A nanobody against an ester cyclase from Streptosporangiales

An aspartate in a surface loop marks the site considered here on an ester cyclase from Streptosporangiales. Its negative charge lies among threonines, prolines and glycines, with a histidine close by. The binder is a nanobody, numbered sequentially along its chain rather than by an antibody convention. All structures and binding effects described here come from computation, and however believable, none has been measured.

Target sequence: MEKLQATAREFYTAIDSQDWNTVERLVTPDFVAQVSDSSPMELPAWRQQLEMFHQGFPDGHHIIDEYVIGANAVVTRCRFQGTHTGVFHEIAPTGRDVSAGVIHIDHFIDGKIARHLGQLNMLGMLSQLRATPERD

Starting nanobody: QVQLQESGGGLVQPGGSLRLSCAASGFTFSLYDMRWYRQAPGEEREFVAFINPKGTTINYADSVKGRFTISRDNGKNTLYLQMNSLKPEDTAVYFCVAKTRYSESSWGQGTQVTVSS

Structure prediction before any mutation:
Amino acid sequence: MEKLQATAREFYTAIDSQDWNTVERLVTPDFVAQVSDSSPMELPAWRQQLEMFHQGFPDGHHIIDEYVIGANAVVTRCRFQGTHTGVFHEIAPTGRDVSAGVIHIDHFIDGKIARHLGQLNMLGMLSQLRATPERD
Amino acid sequence: QVQLQESGGGLVQPGGSLRLSCAASGFTFSLYDMRWYRQAPGEEREFVAFINPKGTTINYADSVKGRFTISRDNGKNTLYLQMNSLKPEDTAVYFCVAKTRYSESSWGQGTQVTVSS
């Protein structure tokens, strides 16, 4: 229980730091990630998606607000936070801060992460990057 | 205690150049993302440029790309903005901004840049 939570914490710290050697150590050889409606991604494809986020948000990181620990799974309820200081989804840097909710499920095999599932509030995130409030 | 002091602003003719500096103290400068923002009278603050701690990631607003160059000297705890080919629309107060990923942004007091004939 504590070991799975500690591994999940280390995993998100490594992602935020772009420490791919640590990420590779913490996942299984057949690791699969799937975030929102994406197709399943192996580690190289998933890394490219994360690099796009880091390009848009070089200080991008996860604040983990809650853990739910299962026998072989960890759920994290997070906020992804950063400042839009690079190009993101063809949007030129706005300098605006974002905070978007994301829930992940990490499934473990033998103490390593085999499946990484996530649901990110992308609509909320993109709305925060708009120059003019749409509801005023 | 983060302290940021901008300098190098002034009056310059269109097409001219200025170099802004931002002296930093009270924190470990080499660990911080550094940014320039600007604000014209009656306008919201506008992003200008970003540089990461190592200087390996640099980004600009489209309005200044190709004319402005951000740089840093971690040995002198100083951030720079070289502004070339200045236009009247670059007239603003320019702010130095420091942030780690876990902190709120810290802002300098600003330096006035005026581009006028």
């Amino acid at each position: 229980m504590e070991k799975l939570q500690a591994t999940a914490r280390e995993f998100y710290t490594a992602i935020d730091s772009q420490d791919w050697n640590t990420v590779e150590r913490l996942v299984t050889p057949d690791f699969v990630a799937q975030v929102s409606d994406s197709s399943p991604m192996e580690l190289p494809a998933w890394r490219q998606q994360l690099e796009m986020f880091h390009q848009g948000f070089p200080d991008g990181h996860h604040i983990i607000d809650e853990y739910v620990i299962g026998a072989n799974a960890v759920v994290t309820r997070c906020r992804f936070q950063g400042t839009h200081t690079g190009v993101f989804h063809e949007i030129a840097p706005t300098g605006r801060d974002v905070s978007a909710g994301v829930i992940h499920i990490d499934h473990f095999i033998d103490g390593k992460i085999a499946r990484h599932l996530g649901q990110l509030n992308m609509l909320g995130m993109l709305s925060q990057l708009r120059a003019t409030p749409e509801r005023d | 205690q983060v302290q940021l002091q901008e300098s190098g602003g002034g009056l310059v003719q269109p097409g001219g150049s200025l170099r802004l500096s931002c002296a930093a103290s009270g924190f470990t400068f080499s660990l911080y993302d550094m940014r320039w923002y600007r604000q014209a009278p009656g306008e919201e603050r506008e992003f200008v440029a970003f540089i990461n701690p190592k200087g390996t990631t640099i980004n600009y607003a489209d309005s200044v790309k190709g004319r402005f160059t951000i740089s840093r000297d971690n040995g002198k705890n100083t951030l720079y903005l070289q502004m070339n080919s200045l236009k009247p629309e670059d007239t603003a107060v320019y702010f130095c901004v420091a942030k780690t990923r876990y902190s709120e942004s810290s802002w300098g007091q600003g330096t006035q840049v005026t581009v006028s004939s």

That aspartate is the target's Asp59. In the starting model it forms salt bridges with the nanobody's Arg35 and Lys99, while the nanobody's Asp33 holds a like charge nearby. On one side, CDR3 meets the target's Asp16 and His61. On the other, CDR2 rests against the target's Pro58, Thr85 and Gly86. The framework also contributes: Tyr37 hydrogen-bonds to the backbone of the target's Gly95, Phe47 lies against its Thr85, Pro93 and Gly95, and Glu44 pairs with its Arg96. Each variant is made from the running best, initially this design, and compared with it. All mutations are in the nanobody.

F50L changes a CDR2 phenylalanine that packs against the target's Pro58 and Thr85. Predicted affinity is much lower, and the model cannot place the variant with confidence. Leucine is still hydrophobic, but it probably lacks the reach and flat face needed to cover a proline ring and a threonine together.

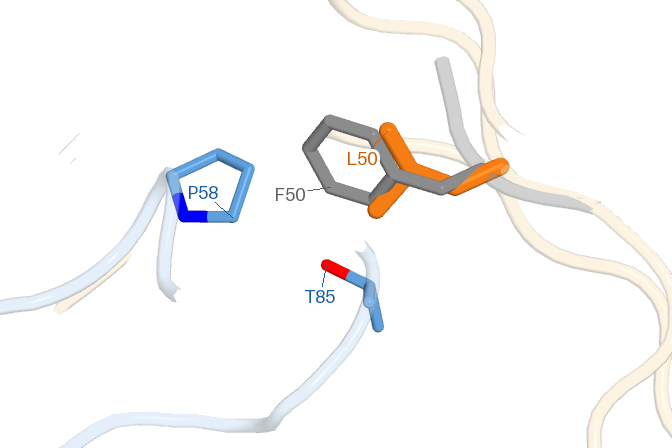
F50L beside the target's Pro58 and Thr85, with the old side chain gray, the new one orange and target residues blue. These views use one predicted model apiece and draw its polar contacts as dashes; the text counts only contacts that most of the models share.

L31D and D33E come together in CDR1, where Leu31 has no lasting contact with the target and Asp33 sits near the target's Asp59. The pair is computed to be favorable and becomes the running best. Asp31 is no more engaged than the leucine, and Glu33 keeps the like charge near Asp59, although the nanobody's Phe47 now also touches the target's Thr94. A longer side chain at 33 may position its charge more comfortably, but neither mutation can be credited separately.

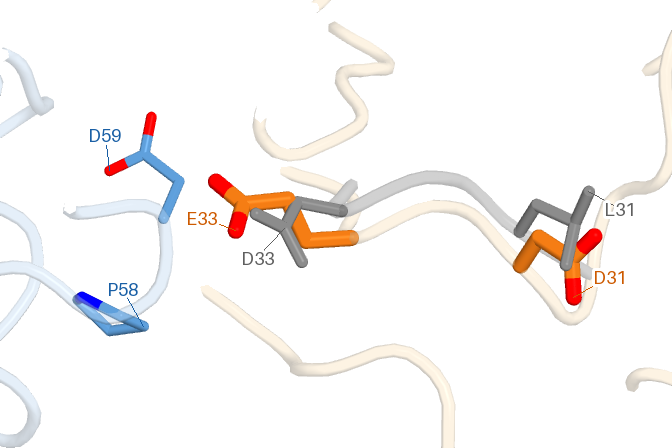
D33E and L31D, with the target's Pro58 and Asp59.

N59S and R101G shorten side chains at opposite ends of the site. Asn59, in CDR2, hydrogen-bonds to the backbone of the target's Thr85 and packs against Thr85 and Gly86. Arg101, in CDR3, bonds to the backbone of the target's Asp16, lies against Asp16, Asp59 and His61, and bonds to His61 through its own main chain. Computed binding goes down sharply, with no reliable binding geometry. Either loss could be responsible, since serine has less reach than asparagine and glycine has no side chain.

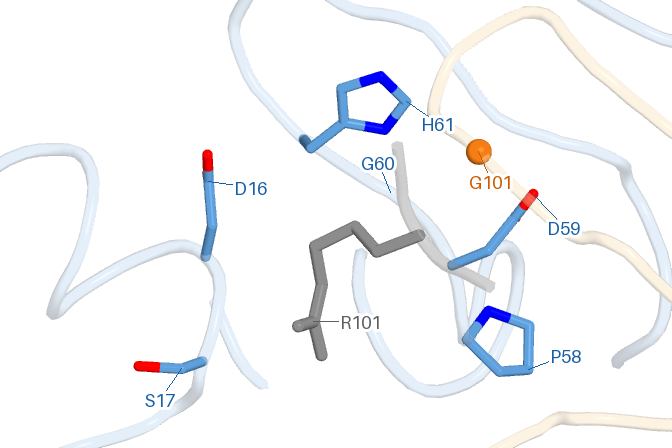
R101G, laid onto the earlier design's pose, with the target's Asp16, Asp59 and His61.

N59L alone replaces the amide that bonds to the backbone of the target's Thr85. The mutation is predicted to be strongly deleterious, and the position of the nanobody becomes uncertain. Leucine resembles asparagine in size and branching but cannot hydrogen-bond through its side chain, which suggests that filling the space is not enough here.

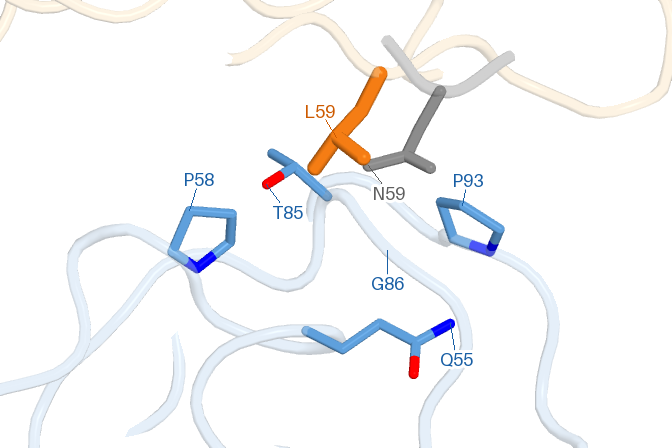
N59L, with the target's Thr85, Gly86 and Pro93.

E104P puts proline in CDR3, in place of a glutamate that makes no steady contact with the target. Predicted binding is stronger, and the mutation joins the running best. The proline is also out of contact, so the interface offers no direct explanation. It may stiffen the loop in a useful shape, or it may help by removing a negative charge from a loop that faces aspartates.

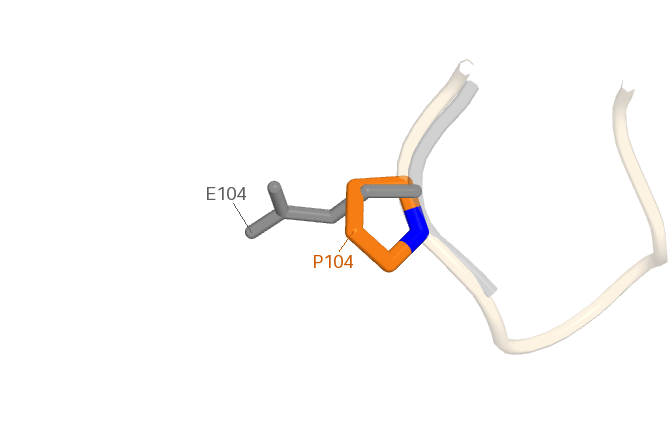
E104P, with no target residue near enough to be drawn.

E33G removes the CDR1 carboxylate that lies close to the target's Asp59. Predicted affinity is far lower. Gly33 has no steady contact with the target, and the nanobody's Arg35 no longer packs against the target's Thr85. Any relief of repulsion appears to be outweighed, perhaps because a substantial side chain at 33 supports its neighbors, or because glycine loosens the backbone.

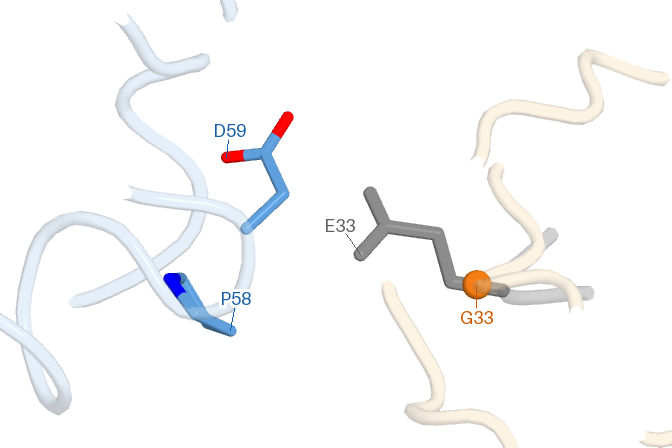
E33G, with the target's Pro58 and Asp59.

R35K exchanges one positive residue for another in CDR1. The arginine forms a salt bridge with the target's Asp59, hydrogen-bonds to Thr83 and packs against Thr83 and Thr85. The exchange is computed to be highly unfavorable, and no trustworthy complex emerges. Arginine's broad guanidinium group can engage an aspartate and a threonine at once, an arrangement that lysine's compact amino group probably cannot reproduce.

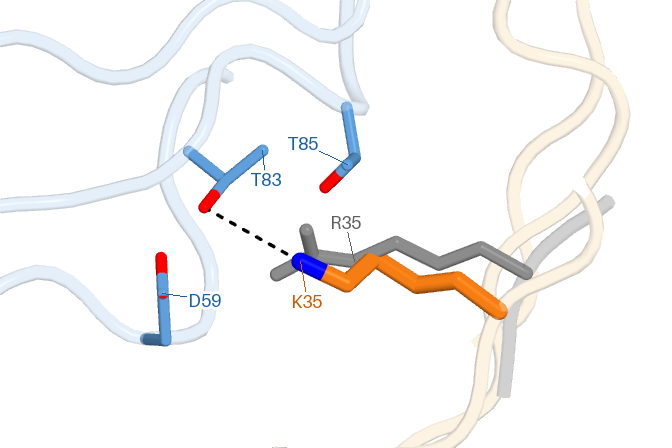
R35K, with the target's Asp59, Thr83 and Thr85.

R101F and Y102L make adjacent CDR3 residues nonpolar. In the running best, Arg101 bonds to the backbone of the target's Asp16 and contacts Asp16 and His61, while Tyr102 hydrogen-bonds to Asp16 and rests on His61. Computed binding goes down steeply, leaving the placement in doubt. Neither new side chain can donate a hydrogen bond to Asp16, a plausible cause, though their separate effects are unknown.

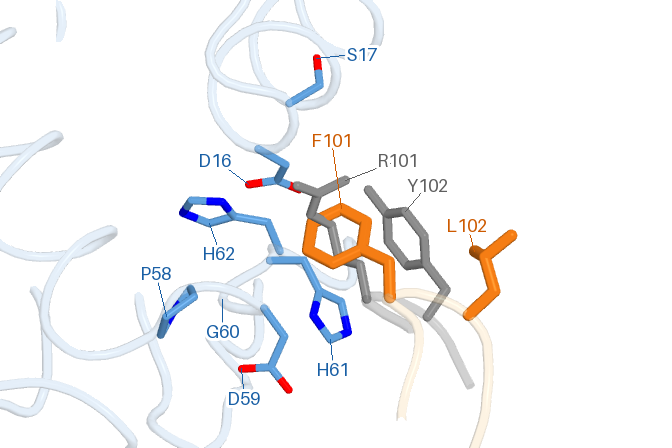
R101F and Y102L, with the target's Asp16, Asp59 and His61.

R35T and R101E replace the arginine bridging the target's Asp59 and Thr83 and the arginine lying against its Asp16 and His61. Predicted binding is much weaker, and the model settles on no dependable arrangement. Threonine is probably too short to span the first pair, and glutamate brings negative charge toward an acidic patch. Either could account for the result.

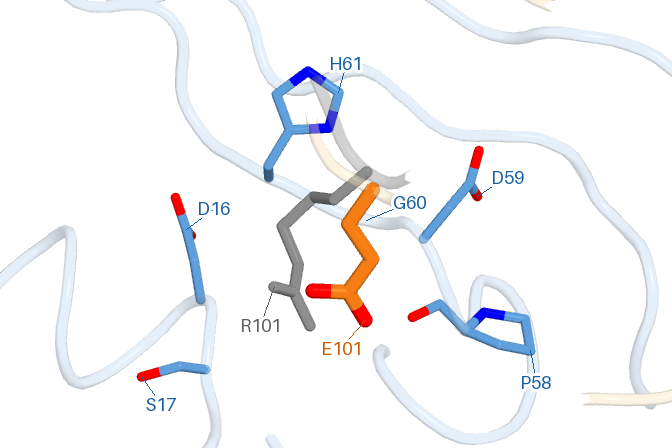
R101E, laid onto the earlier design's pose, with the target's Asp16, Asp59 and His61.

N59L returns, now with Y102R. The asparagine bonds to the backbone of the target's Thr85, and the tyrosine contacts the target's Asp16 and His61. The combination is predicted to be severely deleterious, with no convincing docked position. Since N59L alone has a similar effect, little can be learned about arginine at 102 except that it does not compensate.

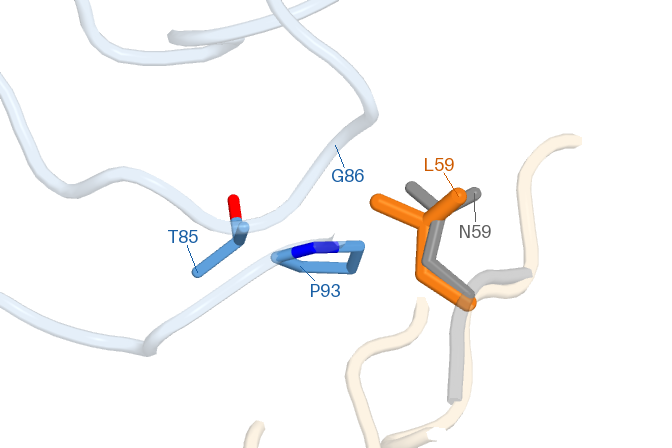
N59L, laid onto the earlier design's pose, with the target's Thr85, Gly86 and Pro93.

R101Y, made alone, offers a ring and a hydroxyl where arginine meets the target's Asp16 and His61. Predicted affinity is much lower, and the complex is poorly defined. Tyrosine can donate a hydrogen bond, so the likely requirement is more specific: a flexible, positively charged side chain that reaches the Asp16 backbone between acidic residues.

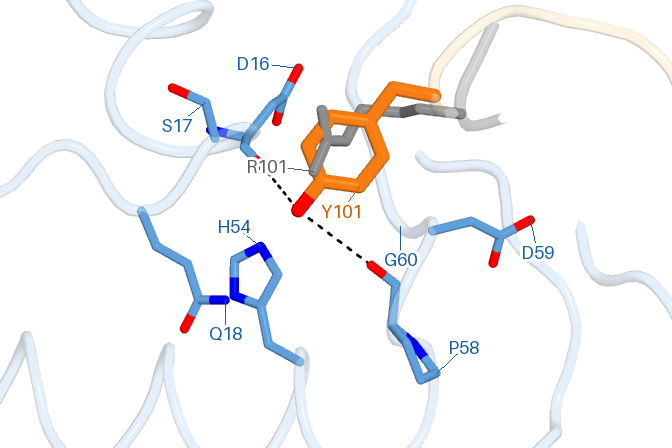
R101Y, with the target's Asp16, Ser17 and Asp59.

E33K and N59T reverse the charge near the target's Asp59 and replace the amide that bonds to the backbone of its Thr85. Together they are computed to be very unfavorable, and the nanobody has no assured position. Threonine is polar but may be too short to keep that bond. This variant cannot separate its effect from that of the lysine.

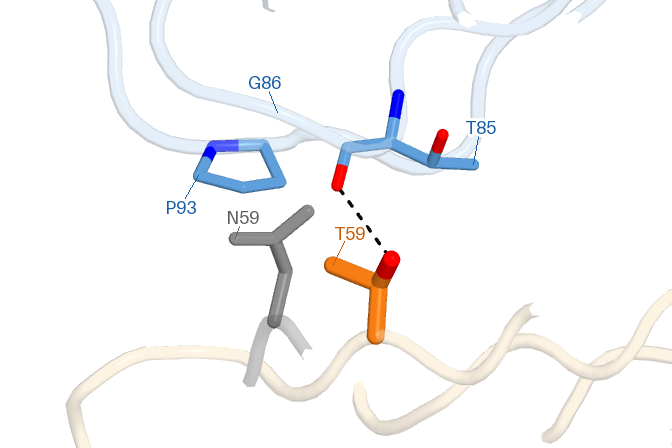
N59T, with the target's Thr85, Gly86 and Pro93.

N59V puts a small, branched hydrocarbon where the nanobody's asparagine touches the target's Thr85 and Gly86. Computed binding goes down by a wide margin, again without a credible geometry. As with leucine, the simplest inference is that the target's backbone needs a polar partner here.

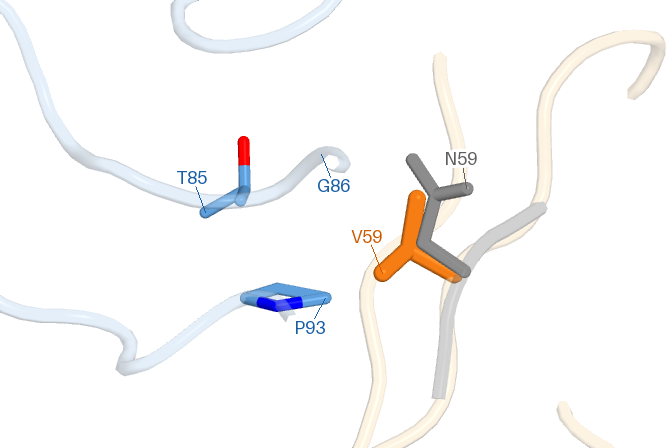
N59V, laid onto the earlier design's pose, with the target's Thr85, Gly86 and Pro93.

E33Y introduces an aromatic side chain in place of the glutamate near the target's Asp59. The mutation is predicted to be roughly neutral, and the running best keeps Glu33. Tyr33 hydrogen-bonds to the backbone of the target's Pro58 and packs against Pro58 and Asp59, but the nanobody's Arg35 loses its salt bridge to Asp59. Gain and loss appear to cancel, and negative charge at 33 seems not to be essential.

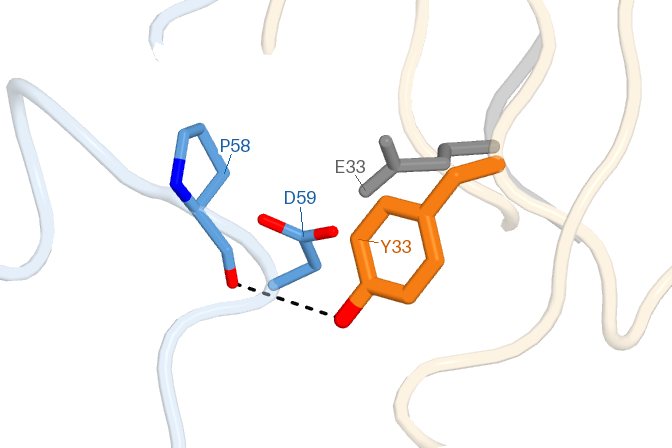
E33Y, with the target's Pro58 and Asp59.

E33K, this time alone, turns the like charge beside the target's Asp59 into an opposite one. Predicted binding is far weaker, and the model gives no firm placement. The nanobody already directs Arg35 and Lys99 at that aspartate, so another positive group may repel them and disturb their salt bridges. This mutation could by itself explain the earlier result with N59T.

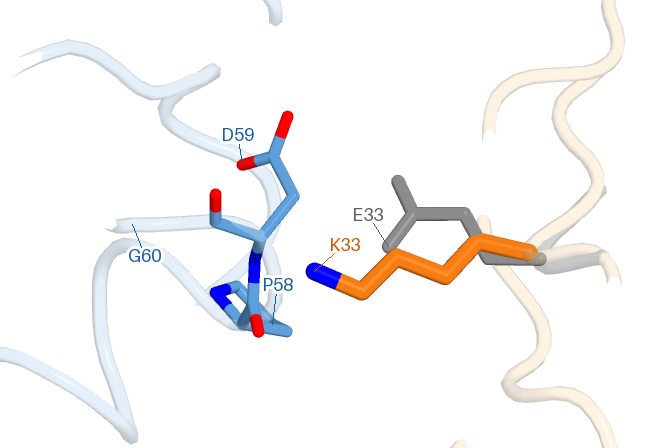
E33K, laid onto the earlier design's pose, with the target's Pro58, Asp59 and Gly60.

T100Q changes a CDR3 threonine that lies between Lys99 and Arg101 and has no persistent target contact. Computed binding goes up, and the mutation is carried forward. Gln100 also stays clear of the target, but its neighbors adjust. Lys99 now packs against the target's Asp59 and Tyr102 against its Asp16, while Arg101 loses its main-chain bond to His61 and touches Ser17. Removing threonine's branch near the backbone may let the loop settle more closely.

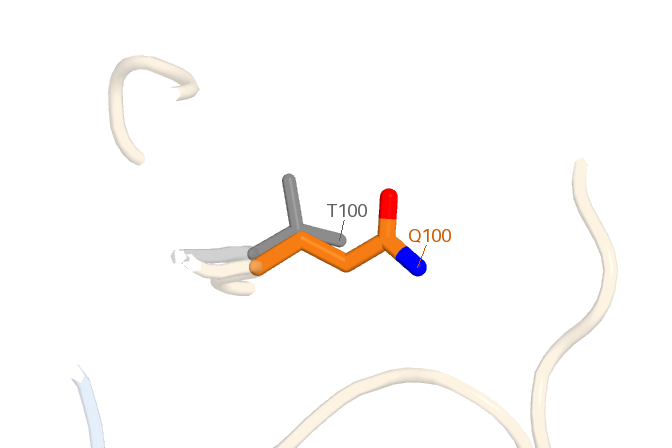
T100Q, with no target residue near enough to be drawn.

R35Q and R101S substitute neutral polar residues for the arginine at the target's Asp59, Thr83 and Thr85 and the arginine at its Asp16, Ser17 and His61. Predicted affinity is far lower, and the binding mode is unresolved. The effects cannot be apportioned, but the result fits a need for arginine's combination of length and charge.

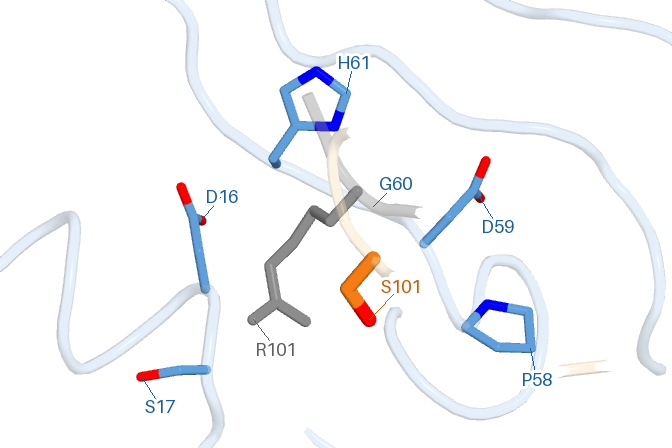
R101S, with the target's Asp16, Ser17 and His61.

Y102F removes just the hydroxyl from the CDR3 tyrosine, which hydrogen-bonds to the target's Asp16 and packs against Asp16 and His61. Predicted binding is weaker, so the tyrosine stays. Phe102 still rests on His61 but loses contact with Asp16, and the nanobody's Arg101 no longer touches the target's Ser17. The ring seems sufficient for the histidine, while the hydroxyl probably ties this end of the loop to the aspartate.

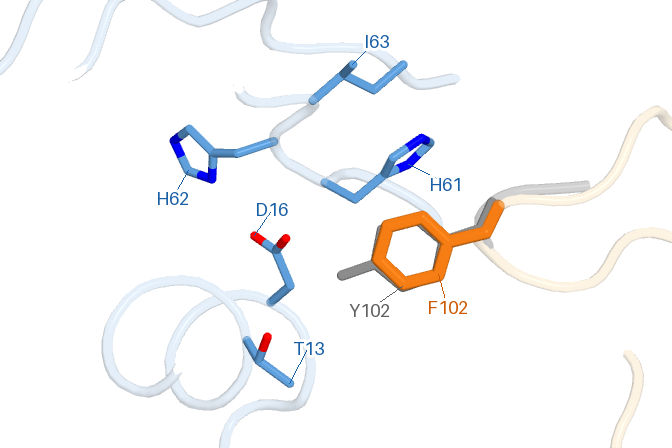
Y102F, with the target's Asp16 and His61.

The best design overall carries L31D, D33E, T100Q and E104P. Its predicted affinity is much higher than that of the starting nanobody, and its interface is modelled with confidence.

Final nanobody: QVQLQESGGGLVQPGGSLRLSCAASGFTFSDYEMRWYRQAPGEEREFVAFINPKGTTINYADSVKGRFTISRDNGKNTLYLQMNSLKPEDTAVYFCVAKQRYSPSSWGQGTQVTVSS

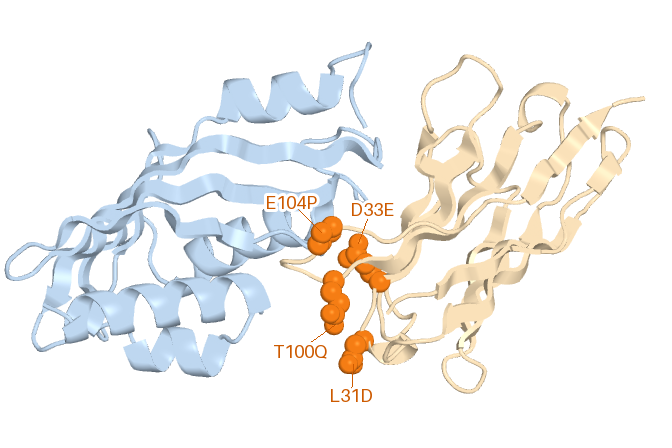
The whole final complex, with the target pale blue, the nanobody pale orange and the side chains that differ from the start as orange spheres.

For this target, the predictions favor a nanobody that meets Asp59 with Arg35 and Lys99, the arginine also reaching the target's Thr83 and Thr85. In CDR3 they favor arginine at 101 and a hydroxyl-bearing ring at 102, facing the target's Asp16 and His61. In CDR2 they favor an aromatic ring at 50, over the target's Pro58 and Thr85, and asparagine at 59 to bond with the Thr85 backbone. The nanobody's Tyr37 and Phe47 cover the target's surface around Gly95, although they, like Lys99, are never varied.

Position 33 accepts glutamate or tyrosine, but the predictions argue against glycine or lysine there. They also argue against nonpolar side chains at 59 and against seemingly conservative exchanges such as R35K, F50L and Y102F. The computed gains come from the edge of the interface and beyond it, including glutamine at 100 and proline at 104, with the main contacting side chains left in place.